# A nanobody at the surface of an ABM domain-containing protein

The target was an ABM domain-containing protein from Lactobacillales.

Target sequence: MKIMPITVNILYSGTGTNAQDFANEMMSTGVVSQIRQESGNLRYNYFTDMEDNQSVLLIDEWTDQAAIDDHHKSDMMTTIAELRIKYHLKMQVTRYVRDEK

Starting nanobody, numbered sequentially along the chain: QVQLVESGGGMVQPGGSLRLSCAASGFSISEFVMSWVRRAPGKGPEWVSTIFPIIGSTSYADSVKGRFTISRDNAKNTLYLQMNSLKPEDTALYYCTAIDLSDYIYDNDGRTYWGQGTQVTVSS

Backbone model:
Amino acid sequence: MKIMPITVNILYSGTGTNAQDFANEMMSTGVVSQIRQESGNLRYNYFTDMEDNQSVLLIDEWTDQAAIDDHHKSDMMTTIAELRIKYHLKMQVTRYVRDEK
Amino acid sequence: QVQLVESGGGMVQPGGSLRLSCAASGFSISEFVMSWVRRAPGKGPEWVSTIFPIIGSTSYADSVKGRFTISRDNAKNTLYLQMNSLKPEDTALYYCTAIDLSDYIYDNDGRTYWGQGTQVTVSS
């Protein structure tokens, strides 16, 4: 069995500064720091779009599906969902694995 | 079966106060995002206030800030809206709503539960 890191892109879209405020609250309340300490988390970063200031992109990377499954069982998931509701955001999720031949 | 039953509406003069209640059954309000939404005659629904159970914050529409207070009593499984300094513009049917956070973990959409509403009329 090969362990293949999984990269997840989550595009958060809203109006005004809502997406940026969401990402700032995720960071300032320590949620991002807690996620980065979870076993199997390799990356958890927000990026802004230079042409769309109403969206932010999360790139998170995990060692395998088991690490993602453990993350999805954590109390962080309900906190994140609540923050998405607070800031009126939609999300689009895309998963990738490295193209290693 | 999720149920929300609002009460406490009525007629009041401008400047008066009312406290609305929303008795919830079939779920614990401590696990749901709870809101008040109102519908004035001839208008669509207008969001009034929300209480967030995990992050512990409340939010209000600009039109009611400083006059209305959302609160909850988890032991009674009841949501409240204290409405002070009422104005004729506050006349509406007031609904309690509930959103299950678990529906939103992986999806953009989830079920919103609605009560039947309680009427508030502010007139001289």

All structures and binding changes described here were predicted by computation, and none was observed experimentally.

## The helix around target E82

The first variant combined the binder swaps F52R in CDR2 and L101K in CDR3. F52 had rested against target E82, I85 and K86, and L101 against target A81 and E82. Placed in the starting sequence, the pair shifted predicted binding very unfavorably. No reliable pose emerged, perhaps because charged side chains suited the helix's nonpolar patch poorly, despite the nearby glutamate.

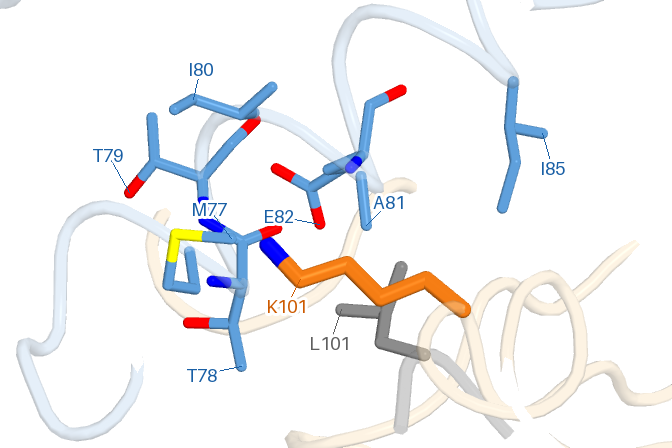
L101K, overlaid on the earlier pose near target A81, E82 and I85, with the old side chain gray, the new one orange and target residues blue. Each close-up shows one of several predicted models, with close polar atoms joined by dashes; some don't hold up in repeat predictions, and the text doesn't count them.

Next came V33F in CDR1 and I55W in CDR2. V33 had touched target I85, while I55 lay against target E82 and L83 and made a backbone hydrogen bond to E82. This variant was expected to bind far more weakly than the parent sequence, the best design so far. Its placement was uncertain, though either larger ring may have crowded the helix.

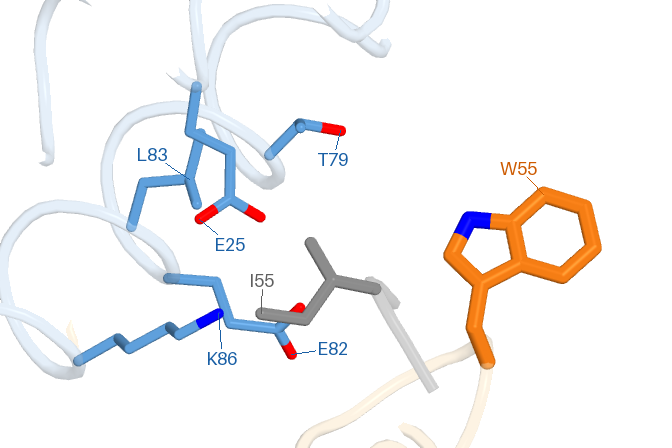
I55W, overlaid on the earlier pose beside target E82, L83 and K86.

F52Y added a hydroxyl to the ring facing target E82, I85 and K86, while D109Q neutralized a CDR3 residue that had formed a salt bridge with target K90. The predicted grip was looser than before. Without a dependable structure, a buried hydroxyl and a lost charge pair were both plausible causes.

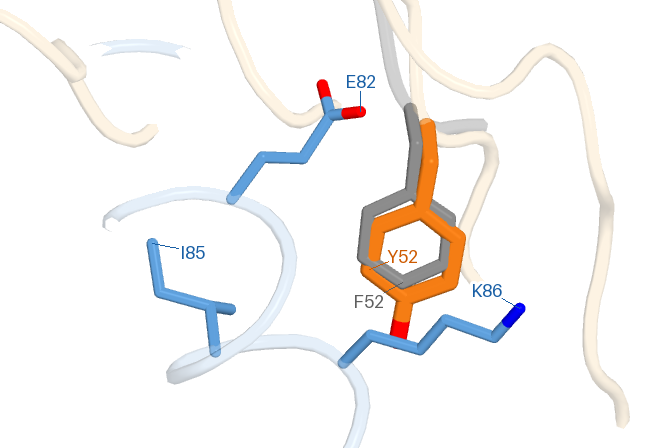
F52Y beside target E82, I85 and K86.

I54K in CDR2 was paired with D107Y in CDR3. I54 had contacted target T79 and E82, with a backbone hydrogen bond to the latter, and D107 had made a backbone hydrogen bond to target R84. In the computed assessment, this binder outperformed the parent sequence, and both swaps were carried forward.

K54 kept the isoleucine's contacts and also reached target D75, while Y107 settled on target V93 in a strand. Binder D109 gained a salt bridge to target R84, although binder Y104 lost its backbone bond there. A positive charge near acidic residues and a ring against valine could each have helped, but their contributions were not separated.

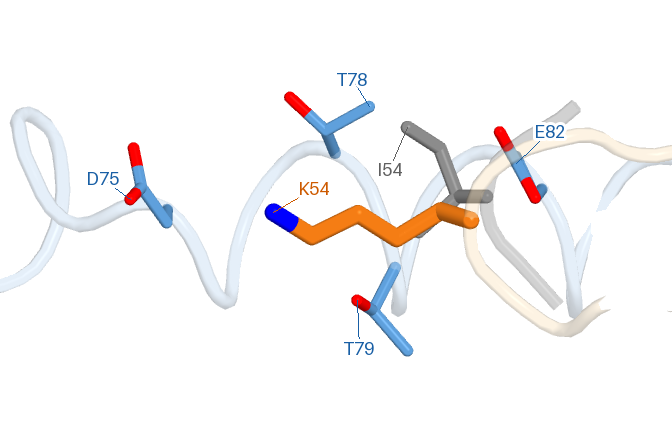
I54K with target D75, T78, T79 and E82.

## CDR2 and CDR3 along the helices

The next variant carried I55Q and Y106F. I55 had sat against target E82 and L83, and Y106, in CDR3, against target I10, H72 and V93. The prediction was a much poorer binder than the new parent sequence. No trustworthy pose showed why, but one swap made a hydrophobic contact polar and the other removed a hydroxyl capable of hydrogen bonding.

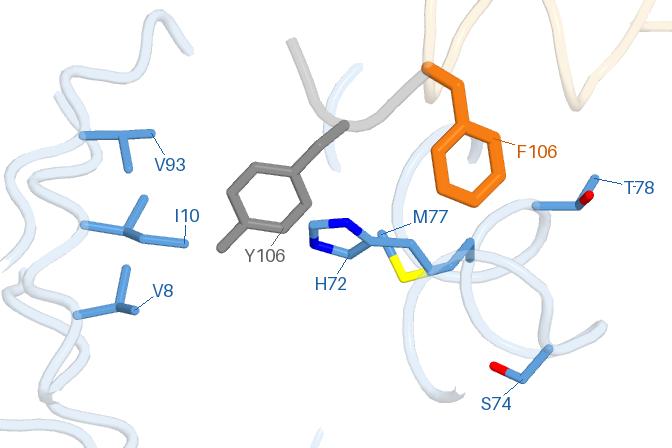
Y106F, overlaid on the earlier pose near target I10, H72 and V93.

K54M removed the charge beside target D75, T79 and E82, and I99V shortened a CDR3 residue that only grazed target I85. According to the model, the pair greatly weakened the interface. M54 met target T78, T79 and E82 but not D75, V99 still grazed target I85, and binder D109 lost its salt bridge. The result was consistent with a preference for lysine in this acidic neighborhood, although I99V may have contributed.

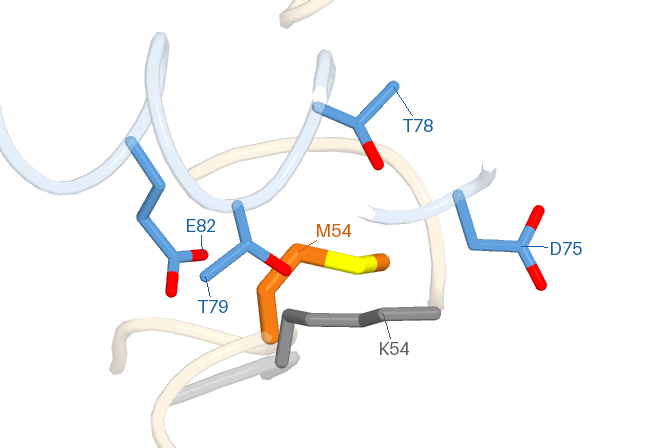
K54M with target D75, T78, T79 and E82.

P53V replaced a CDR2 proline lying against target E82, and I99T altered the residue at the edge of target I85. Together they moved predicted binding sharply in the unfavorable direction. V53 made a backbone hydrogen bond to target E82 and T99 remained marginal, while binder I55 lost its packing on that glutamate and binder D109 its salt bridge. Proline may have held the loop in a useful shape.

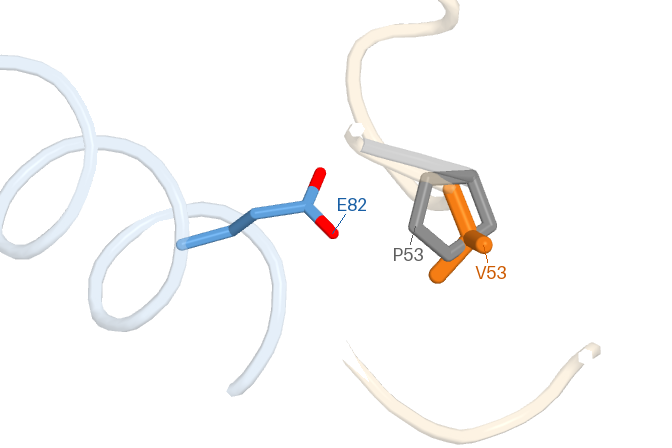
P53V beside target E82.

Another variant joined P53V, again next to target E82, with Y104F, whose CDR3 tyrosine had covered target M77 and A81. Much weaker binding was expected than for the parent sequence. The complex could not be placed with confidence, leaving both loop flexibility and the missing hydroxyl as possible causes.

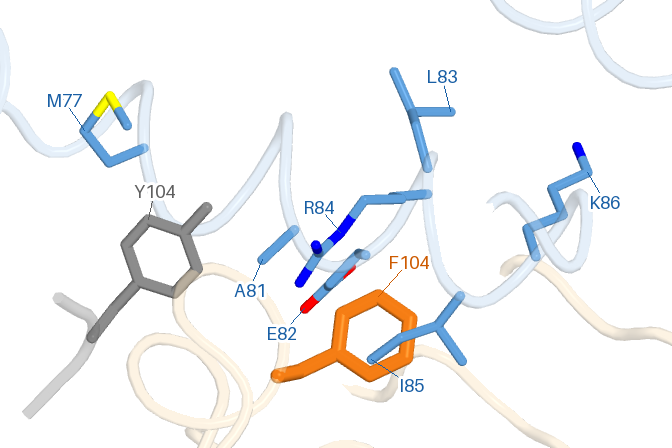
Y104F, overlaid on the earlier pose near target M77, A81 and R84.

## CDR3 and the target's strands

S28N in CDR1 and I105G in CDR3 changed residues that had no persistent target contact in the parent sequence. The modelled grip was tighter than before, and both swaps were kept. N28 stayed out of contact, and G105 merely brushed target H72, M77 and M91. However, binder Y104 gained packing and a hydrogen bond with target R84, and binder Y106 reached target V8. Glycine's small size and backbone freedom may have let the flanking tyrosines settle, though it was never tested alone.

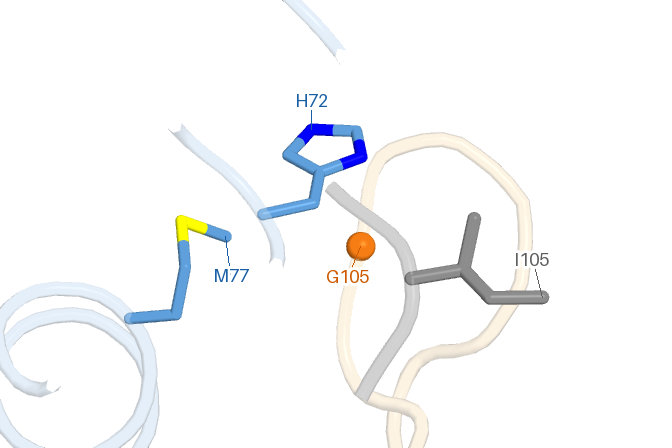
I105G near target H72 and M77, with the old binder overlaid on the new pose.

E31N, at a CDR1 position without steady contacts, accompanied Y106E. By then Y106 lay among target V8, I10, I68, H72 and V93 and hydrogen-bonded to target D60 and W62. On assessment, the binder was predicted to underperform the parent sequence.

N31 found no partner. E106 formed hydrogen bonds to target Y44 and H71 and a backbone bond to target R84, but it gave up most of the tyrosine's contacts and sat near the negative charge of target D60. Lost aromatic packing and charge repulsion probably outweighed the new bonds.

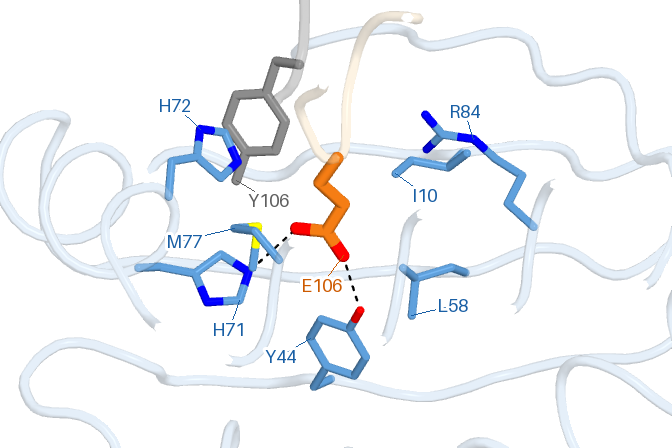
Y106E near target I10, Y44 and H71, with the old binder overlaid on the new pose.

Y106E was then combined with P53V, removing both the tyrosine from that pocket and the proline from target E82. This was likely a far poorer binder than the parent sequence, by the model's estimate. The pose shifted: E106 again approached target D60, V53 made a backbone bond to target E82, and binder L101 left target A81 and I85. The larger loss than in the preceding variant suggested an added cost from replacing proline.

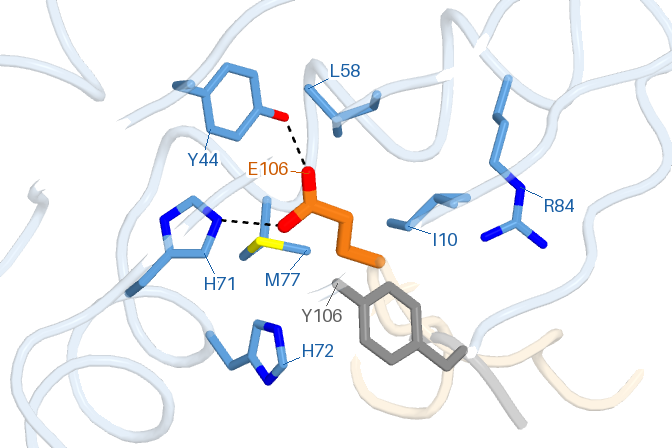
Y106E near target Y44, H71 and R84, with the old binder overlaid on the new pose.

V33N and Y107W changed residues that had touched target E82 and V93, respectively. The model indicated a weakened interface. N33 still met target E82, W107 moved to target I68, H72 and R95, and binder D109 lost a backbone bond to target R84. Since binder Y106 also gained interactions, the contacts did not readily explain the decline.

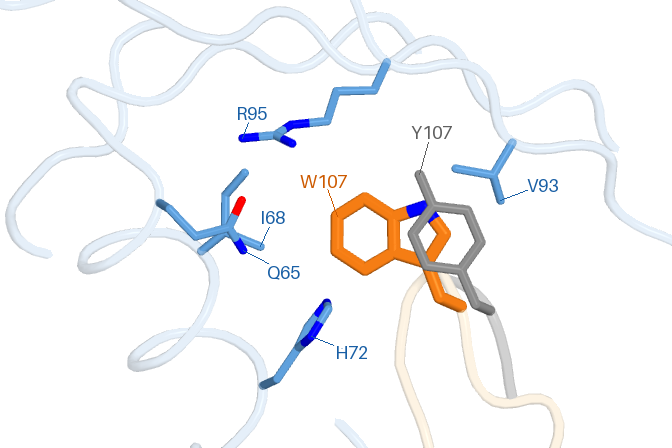
Y107W with target I68, H72, V93 and R95.

## Loop residues at the helix and pocket

P53V, at the contact with target E82, was next paired with D103G, at a CDR3 position lacking a steady partner. In the parent sequence, these swaps shifted computed binding very unfavorably. No reliable arrangement was found. Removing a proline and adding a glycine may have made the loops harder to order.

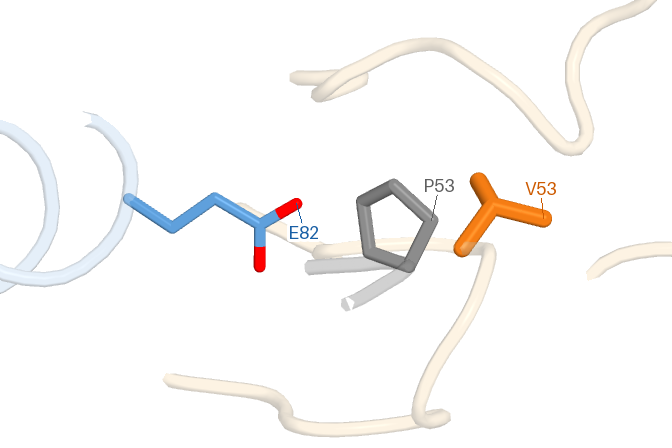
P53V, overlaid on the earlier pose beside target E82.

F52K and I55R put positive charges into CDR2, where F52 had covered target E82, I85 and K86, and I55 target T79, E82 and L83. The variant was expected to bind far more weakly than the parent sequence. In a shifted pose, K52 formed a salt bridge with target E82 and a hydrogen bond with target T79, while R55 had no lasting contact. Charge pairing apparently could not replace the hydrophobic fit.

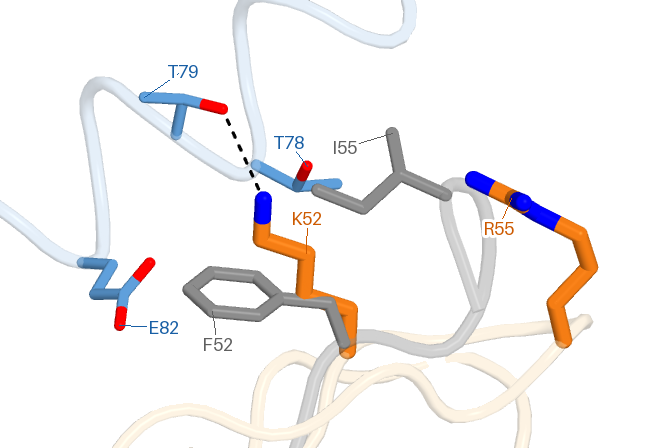
F52K and I55R near target T78, T79 and E82, with the old binder overlaid on the new pose.

F52M and Y106N removed two rings, one from beside target I85 and one from the pocket lined by target I10, W62 and H72. The predicted grip was much looser than before. No convincing pose resulted, but flexible methionine and small, polar asparagine plausibly failed to reproduce the broad aromatic surfaces.

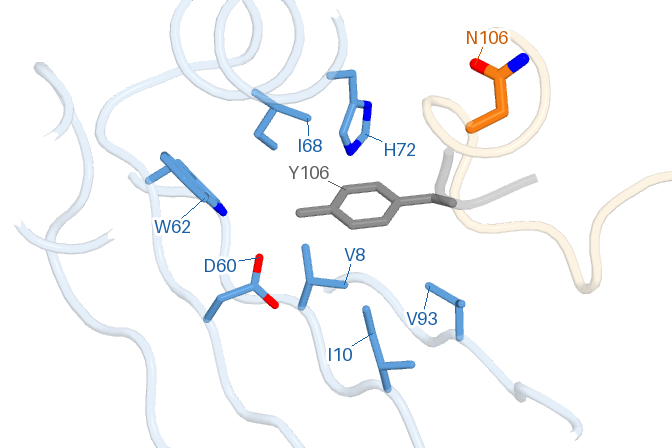
Y106N among target V8, I10, D60, W62 and H72.

I55V trimmed the side chain against target T79, E82 and L83, and Y107D restored aspartate in place of the ring on target V93. Assessed computationally, the binder fell far short of the parent sequence. V55 kept its backbone bond to target E82 but packed only against target L83, D107 had no steady contact, and binder K54 left target T79. Reduced packing at both sites was the likely cause.

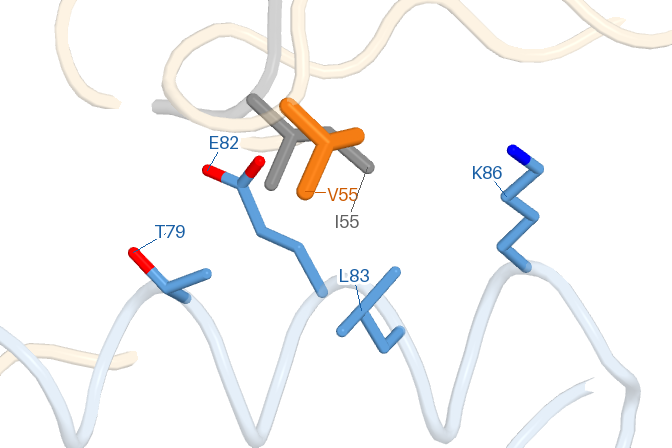
I55V with target T79, E82, L83 and K86.

## The interface as a whole

The best design carried S28N, I54K, I105G and D107Y. It was predicted to bind far better than the starting nanobody, with moderate confidence in its modelled interface.

Final sequence: QVQLVESGGGMVQPGGSLRLSCAASGFNISEFVMSWVRRAPGKGPEWVSTIFPKIGSTSYADSVKGRFTISRDNAKNTLYLQMNSLKPEDTALYYCTAIDLSDYGYYNDGRTYWGQGTQVTVSS

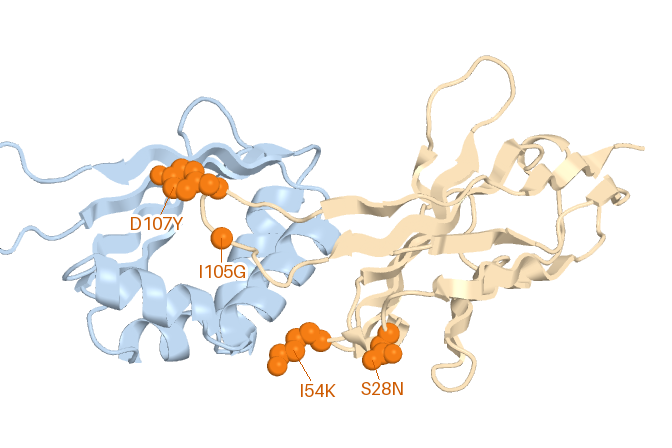
The final complex, with the target pale blue, the binder pale orange and side chains that differ from the start as orange spheres.

The predictions favored a binder that covered the helix around target E82 and I85 with nonpolar side chains: phenylalanine at binder position 52, proline at 53, isoleucine at 55 and leucine at 101. Lysine suited position 54, near the helix's acidic residues. In CDR3, they favored Y104 against target R84, glycine at 105, Y106 packing and hydrogen bonding in the pocket by target D60 and W62, and Y107 on target V93.

They disfavored variants with positive charge at binder positions 52, 55 or 101, acidic residues at 106 or 107, valine for P53, or larger side chains at 33, 55 or 107. Because every variant carried two swaps, each single-position preference remained an inference.